A tryptophan, large and aromatic, stands out from a sheet of strands on the target, a YadA C-terminal domain-containing protein from Proteus. A helical minibinder of 94 residues lies across this sheet and the neighboring loops.

Target sequence: MNDRIDENAKKANAGIASVAAMTNIPYVNYQKFSVGAGLGNYRNGNAIAVGMQYKLNENTHVRASTSWNSSDSAVFGGGIAIGW

Starting binder sequence: SEEELVAALLGLSSEEMAERLGRLAERDPRRALRVLREVARRLAERQFERNLRERRENGEGDEEAVERQREQAREFLANLDRIVDLVEAAIDSS

Modelled complex:
Amino acid sequence: MNDRIDENAKKANAGIASVAAMTNIPYVNYQKFSVGAGLGNYRNGNAIAVGMQYKLNENTHVRASTSWNSSDSAVFGGGIAIGW
Amino acid sequence: SEEELVAALLGLSSEEMAERLGRLAERDPRRALRVLREVARRLAERQFERNLRERRENGEGDEEAVERQREQAREFLANLDRIVDLVEAAIDSS
Repeated sequence: MNDRIDENAKKANAGIASVAAMTNIPYVNYQKFSVGAGLGNYRNGNAIAVGMQYKLNENTHVRASTSWNSSDSAVFGGGIAIGW
Repeated sequence: SEEELVAALLGLSSEEMAERLGRLAERDPRRALRVLREVARRLAERQFERNLRERRENGEGDEEAVERQREQAREFLANLDRIVDLVEAAIDSS
């Protein structure tokens, strides 16, 4: 297999591992502040993540998180959930 | 001490860590943020060492590659600092 294809696959796997790590931070939703860490693996990719969730009101949460993975990439993400 | 708490947290599952940090954040949110920052630093150090070891085992550990690795570690920690700053501002306004 071509070395460039293997390198790109490794980078993609690491990126997927970062998303897995960030999405699997087990926030505690009943708390005003929740902070945590997550781990992710996908094929030969692995990652760590840390993040925070804040309850703005009874119907609204915000999150922000960051990750670093086995291809030496830093990732940042965030979101907001509104319910009614 | 905070150092002992950080070491203990690093030995837990992500779920156990979140529960412990959540209980701490209820009592002392600024302390919880300091502890999370140090946990993140320790996790980043572990990831840095793992990545460097893998590069060296593959013959890919030249000085330029290591410097790019350090730049990404700094970006990760800068992202965490941005997140902590946002949460601290929210605490101050509540």

All structures and outcomes here are computed, so the effects on binding are predictions that have not been measured experimentally. Each trial alters the working design, the best so far, and is compared with it. Substitutions are always in the binder, and target residues, such as that tryptophan, W68, are marked as the target's.

## Trial 1: Two helices

What does L36V/R55K/A73I do, when L36 rests on target V35, R55 forms a salt bridge with target D72, and A73 touches target W68?

The calculation disfavors it. Each new side chain keeps its partner, but binder F76 loses target V50. Valine may be too short at 36, though any of the substitutions could be responsible.

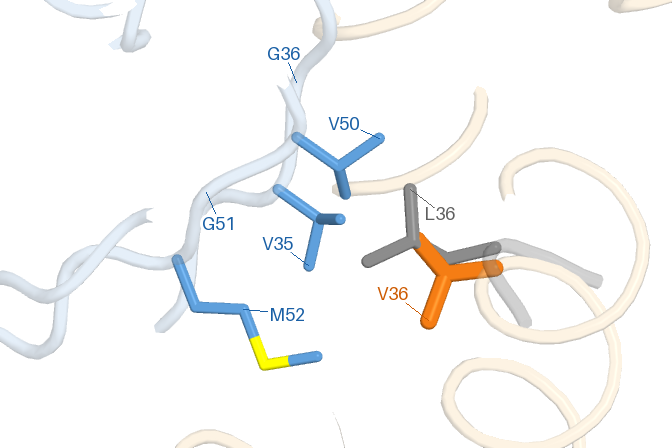
L36V near target V35, V50 and M52, with the old side chain gray, the new one orange and target residues blue. In every panel, a dashed line is a polar contact in that particular model; the text follows the consensus of the predictions, so the two can differ.

## Trial 2: A pair of threonines

Binder A40 lies against target V50, while L80 only grazes target V50 and T66. How does A40T/L80T fare?

It makes no appreciable difference, and the working design stays. Both threonines contact target V50 while binder F76 loses it, so gains and losses may cancel.

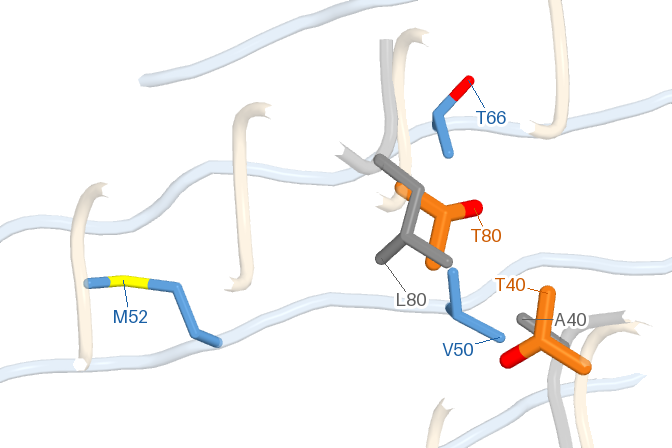
A40T and L80T with target V50, M52 and T66.

## Trial 3: Facing the tryptophan

Binder A44 touches target W68. What happens with A44L?

This substitution is disfavored. Leucine still meets the ring and binder Q72 gains contact with it, but binder F48 loses it and binder F76 leaves target V50. The larger side chain probably crowds its aromatic neighbors.

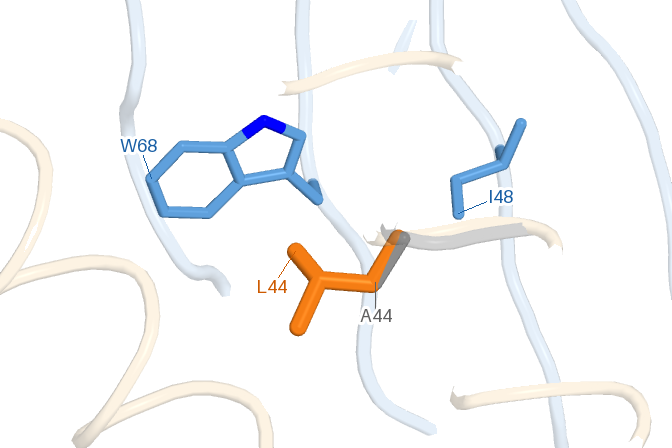
A44L with target I48 and W68.

## Trial 4: The end of helix 4

Binder A90 sits against target Y54. How is A90I received?

The calculation favors it, and A90I enters the working design. Isoleucine keeps target Y54 and reaches target L56, while binder L36 gains target V50 and binder Q72 gains target W68. It likely covers nonpolar surface beyond alanine's reach.

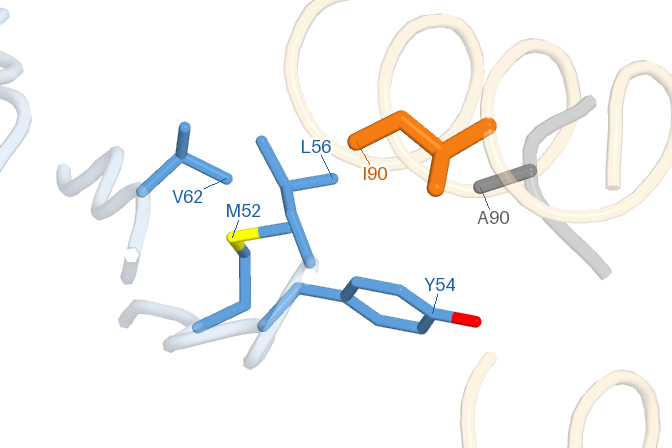
A90I with target M52, Y54, L56 and V62.

## Trial 5: Glutamine and tyrosine

Binder A25 touches target F33. Binder N51 hydrogen-bonds to target D72 and the backbone of target N69, and contacts target S70. What follows from A25Q/N51Y?

The pair is strongly disfavored, and the binder can no longer be placed reliably. Tyrosine may be unable to reproduce asparagine's short hydrogen bonds to the loop, but A25Q could also contribute.

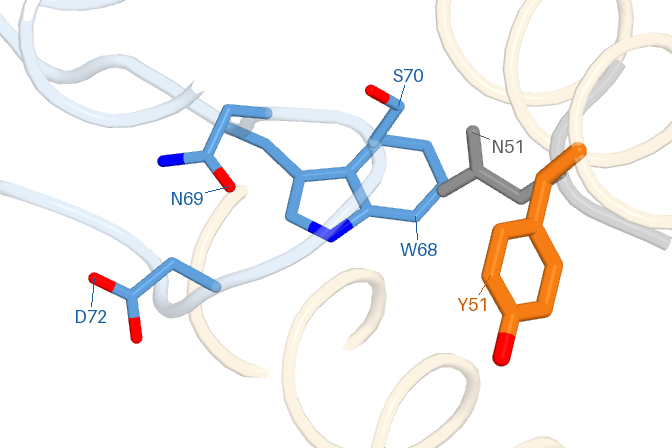
N51Y with target W68, N69, S70 and D72.

## Trial 6: Along the loop

What about N51V/R55G, which replaces the same hydrogen-bonding asparagine and the arginine paired with target D72?

The calculation strongly disfavors this, giving no trustworthy arrangement of the complex. Valine's side chain cannot hydrogen-bond, and glycine removes the charge and tends to loosen a helix. Together with trial 5, this suggests that N51 matters, though neither trial isolates it.

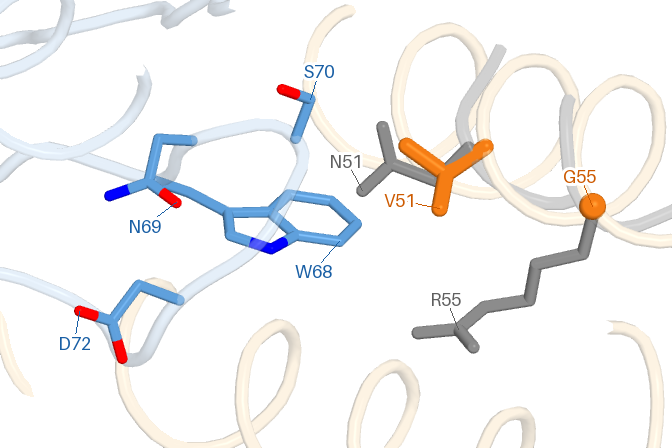
N51V and R55G with target W68, N69, S70 and D72.

## Trial 7: A leucine isomer

Binder L86 just brushes target A64. Does L86I change anything?

The result is essentially level, so leucine stays. Isoleucine makes no consistent target contact, suggesting that this position contributes little directly.

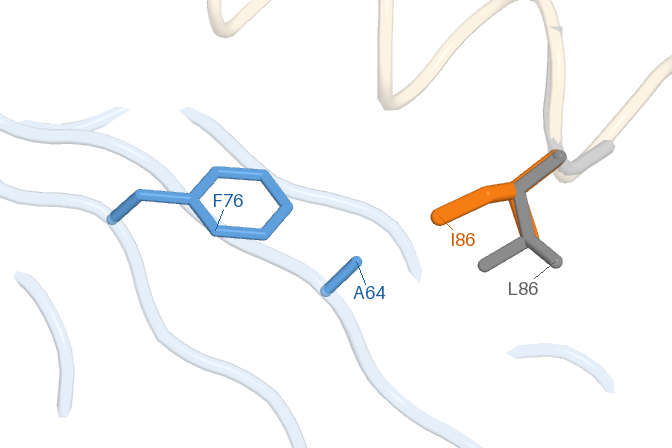
L86I with target A64 and F76.

## Trial 8: Charges and a hydroxyl

Binder E15, A40 and A73 touch target P26, V50 and W68, respectively. Where does E15R/A40S/A73K leave the design?

It comes out disfavored. Those contacts persist and binder E26 gains contact with target Q31, but binder E19 loses a hydrogen bond to target Y30, binder L36 loses target V50, and binder Q47 loses target N69. The charge reversal at 15 might disturb nearby E19, but its effect is not separated from the others.

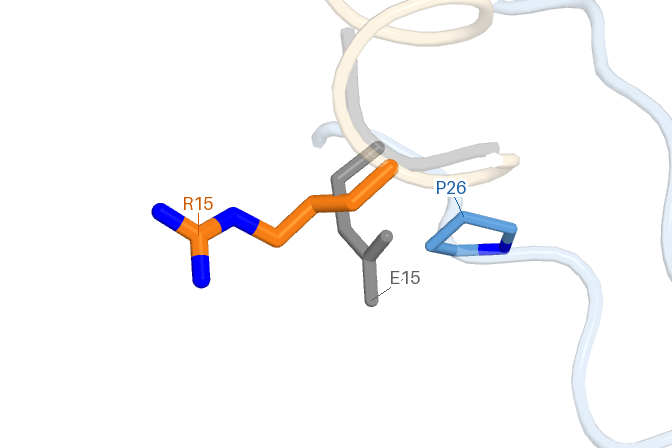
E15R beside target P26.

## Trial 9: Methionine and tryptophan

How does P29M/F48W perform, given that P29 lies on target F33 and F48 on target W68?

The calculation disfavors the pair. Both positions keep their partners, while binder L36 loses target V50 and binder Q72 loses target W68. The extra bulk may shift the helices without adding useful contact.

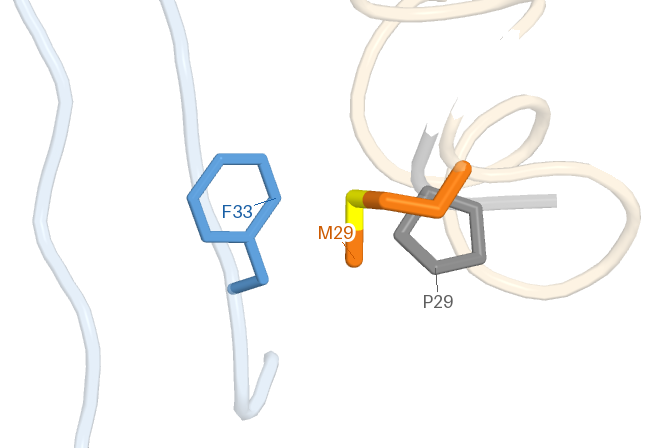
P29M beside target F33.

## Trial 10: Within helix 3

Binder L43 contacts target I48. What is the effect of L43P?

It is heavily disfavored, with no dependable binding position. Proline lacks the backbone hydrogen that a helix needs, so it probably distorts helix 3, which carries much of the interface.

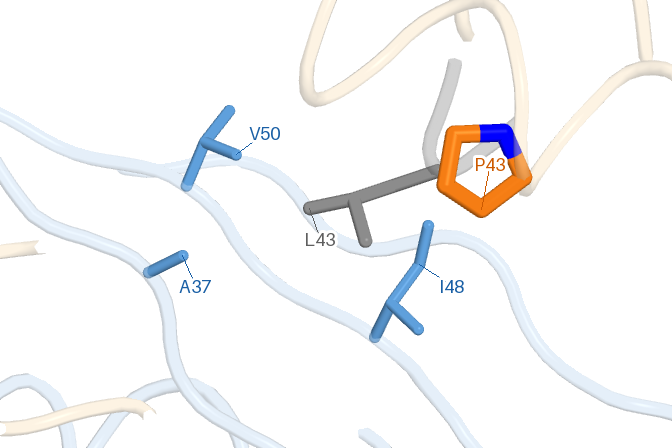
L43P with target A37, I48 and V50.

## Trial 11: Larger and smaller together

Binder P29 touches target F33, binder F48 touches target W68, and binder V87 sits on target F33 and M52. What does P29W/F48T/V87G bring?

The combination is strongly disfavored. Tryptophan keeps target F33, but threonine hardly reaches target W68 and glycine only skims target M52. New contacts elsewhere, including a hydrogen bond from binder Q69 to target D72, seem not to make up for the lost nonpolar packing.

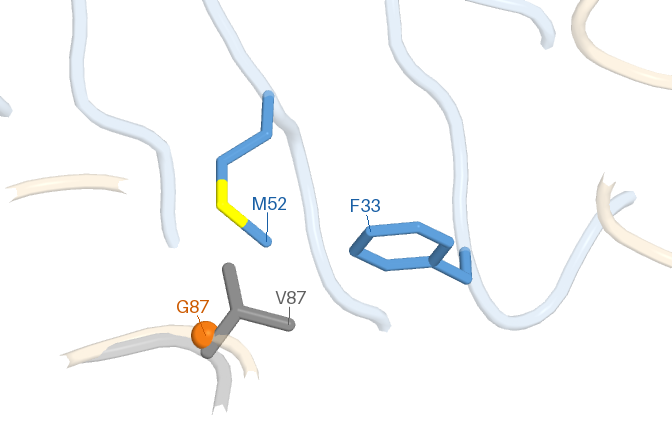
V87G with target F33 and M52.

## Trial 12: Three charged positions

Binder E15 rests on target P26, while binder E19 and R50 hydrogen-bond to target Y30 and N46, respectively. How does E15F/E19I/R50H compare?

The calculation disfavors it by a wide margin. Phenylalanine keeps target P26, histidine keeps the bond to target N46, and the backbone of binder G22 gains one to target Q31. Isoleucine, however, has no stable partner. Losing the Y30 bond may contribute, though the contacts hardly explain so large a drop.

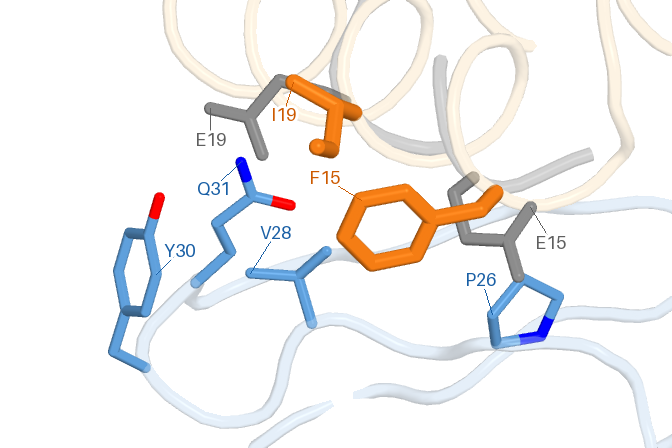
E15F and E19I with target P26, V28, Y30 and Q31.

## Trial 13: Valine and aspartate

What results from L33V/A44D, where L33 contacts target F33 and A44 faces target W68?

This is strongly disfavored, and the model finds no convincing placement. Aspartate would press a charge against the aromatic ring, which is probably costly, although the shorter residue at 33 may share the blame.

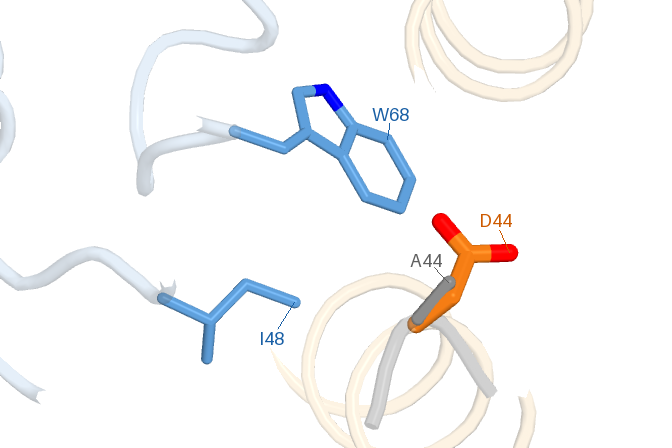
A44D with target I48 and W68.

## Trial 14: Three hydrogen-bonding positions

Binder S14 touches target P26 and bonds to the backbone of target A37. Binder Q72 touches target W68 and D72 and bonds to the backbone of target A74. Binder N79 bonds to target T66 and touches target F76. What does S14F/Q72P/N79M do?

The calculation comes down heavily against it. Phenylalanine spreads over target P26, A37, G38 and L39, proline meets target D72 and S73, and methionine keeps asparagine's neighbors, but the hydrogen bonds vanish. Binder F76 also loses target I48 and V50, perhaps because proline bends helix 4.

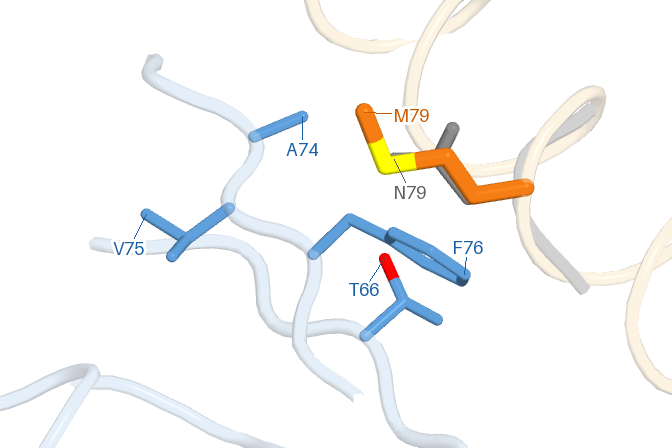
N79M with target T66, A74, V75 and F76.

## Trial 15: Early in helix 3

Binder A32 has no lasting target contact, and binder L36 lies on target V35 and V50. How does A32M/L36F turn out?

The pair is favored and joins the working design. Methionine reaches target V35, and phenylalanine adds target G51 to leucine's partners. Glycine has no side chain, so a ring may fit well over it. The gains seem to outweigh lost contacts with target P26 and F33, though the credit cannot be divided between the substitutions.

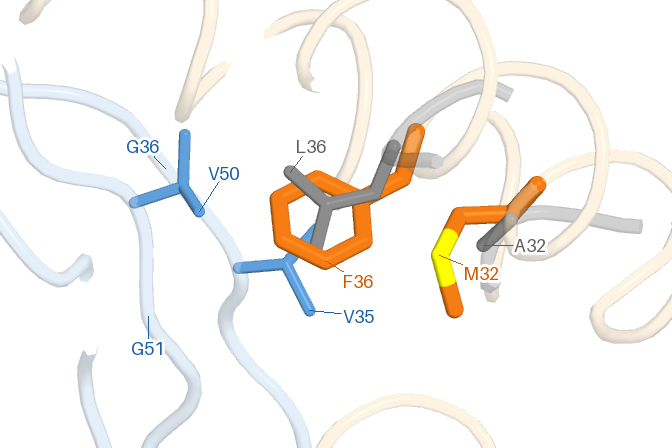
A32M and L36F with target V35, G36, V50 and G51.

## Trial 16: Along helix 4

Binder E75 touches target A74, and binder I83 nestles among target M52, A64, S65, T66 and F76. What does E75Q/I83M change?

The calculation is indifferent, and neither substitution is kept. Both new residues retain the same partners, while binder A18 regains target P26 and binder F76 regains target V50. The patch under 83 apparently accepts either nonpolar shape.

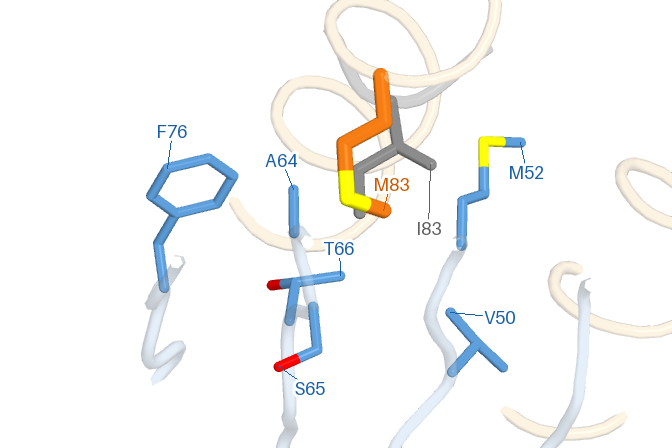
I83M with target V50, M52, A64, S65, T66 and F76.

## Trial 17: Two leucines

Binder L43 now only grazes target A37, I48 and V50, and binder L80 is similarly light on target V50 and T66. What comes of L43F/L80R?

It is strongly disfavored. Phenylalanine settles on target A37 and I48, and arginine scarcely touches target T66, while binder F36 loses target G51 and binder Q47 loses target N69. Threonine at 80 was tolerated in trial 2, so arginine's size and charge, or crowding at 43, may be the trouble.

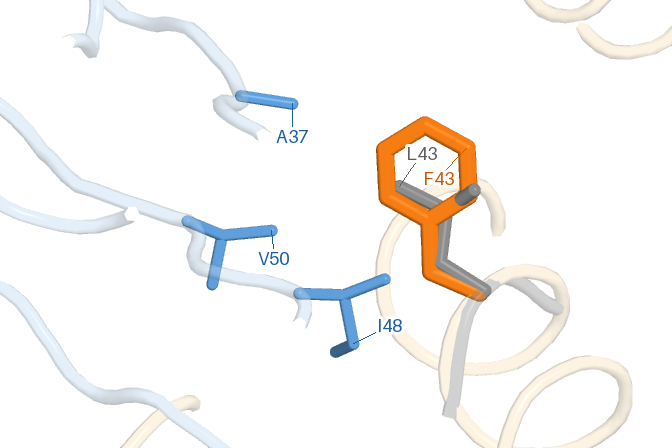
L43F with target A37, I48 and V50.

## Trial 18: Leucines and an alanine

Binder E19 bonds to target Y30, binder R50 lightly touches target N46, and binder F76 spans target I48, T66, S67 and W68. How does E19L/R50L/F76A fare?

The calculation disfavors it sharply. L19 contacts target V28 instead, L50 has no regular partner, and A76 retains only target W68. Binder Q72 also loses its bond to target A74. Removing the central ring probably leaves a gap, but trial 12 also changed 19 and 50 and fell far, so F76A need not be the sole cause.

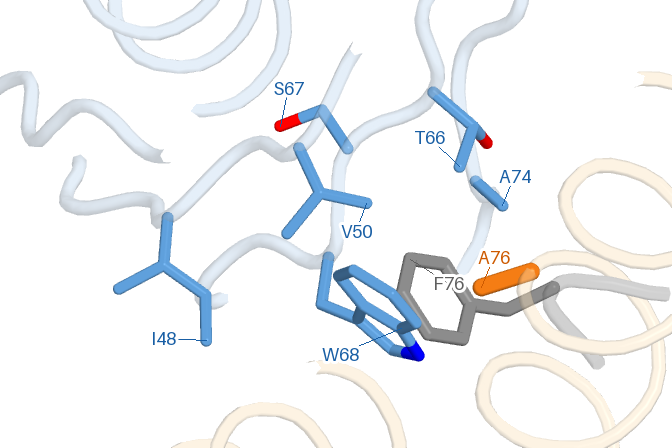
F76A with target I48, V50, T66, S67, W68 and A74.

## Trial 19: Around the ring

Binder A40 touches target V50, binder Q69 contacts and hydrogen-bonds to target D72, and binder A73 touches target W68. What is the verdict on A40S/Q69I/A73K?

The calculation favors it, and all three are carried forward. Serine keeps target V50, while isoleucine and lysine both lie on target W68. Binder Q47 gains target I48 and binder F76 gains target V50, although binder N51 and R55 let go of target D72. Covering the ring may be worth more than those exposed polar contacts. A40S and A73K also appeared in the disfavored trial 8, which points toward Q69I, but that trial included E15R and preceded A32M/L36F.

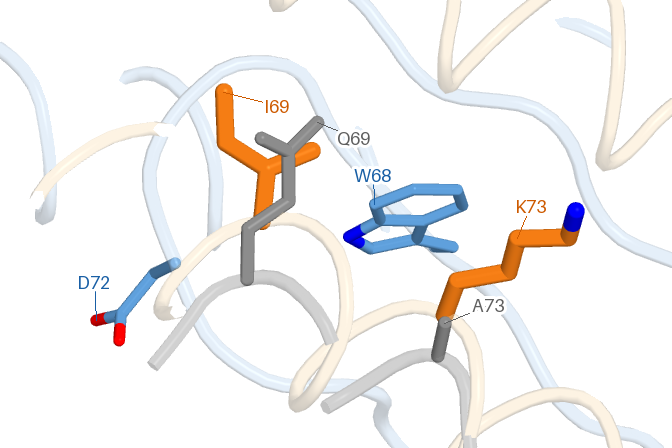
Q69I and A73K with target W68 and D72.

## What the target asks of a binder

The best design overall carries A32M/L36F/A40S/Q69I/A73K/A90I. The calculation favors it strongly over the start and models its interface with confidence.

Final binder sequence: SEEELVAALLGLSSEEMAERLGRLAERDPRRMLRVFREVSRRLAERQFERNLRERRENGEGDEEAVERIREQKREFLANLDRIVDLVEAIIDSS

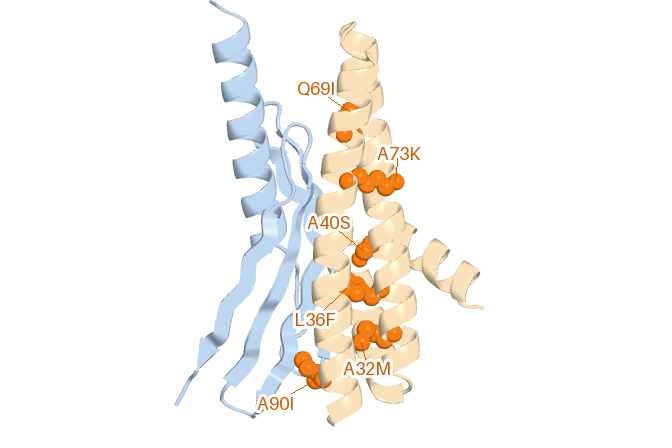
The final complex, with the target pale blue, the binder pale orange and side chains that differ from the start as orange spheres.

The predictions favor broad nonpolar coverage of the sheet. Target W68 is surrounded by binder Q47, F48, I69, Q72, K73 and F76, the last also stretching to target I48 and V50. Binder M32 and F36 cover the region of target V35. Along helix 4, position 83 takes isoleucine or methionine, while V87, I90 and I91 cover target F33, M52 and Y54. Isoleucine at 90 is the only gain traced to a single substitution.

Around this core, the predictions favor retaining hydrogen-bonding side chains: binder S14, E19, Q47, N51 and N79, which meet target A37, Y30, N46, N69 and T66, respectively. That evidence is indirect, since Q47 is never varied and the others change only in combination. The salt bridge to target D72 appears dispensable.

Small residues appear to suit positions 40 and 44. The predictions argue against proline within the contacting helices, bulk or charge at 44, and combinations that shrink binder F48, F76 or V87 or place arginine at 80.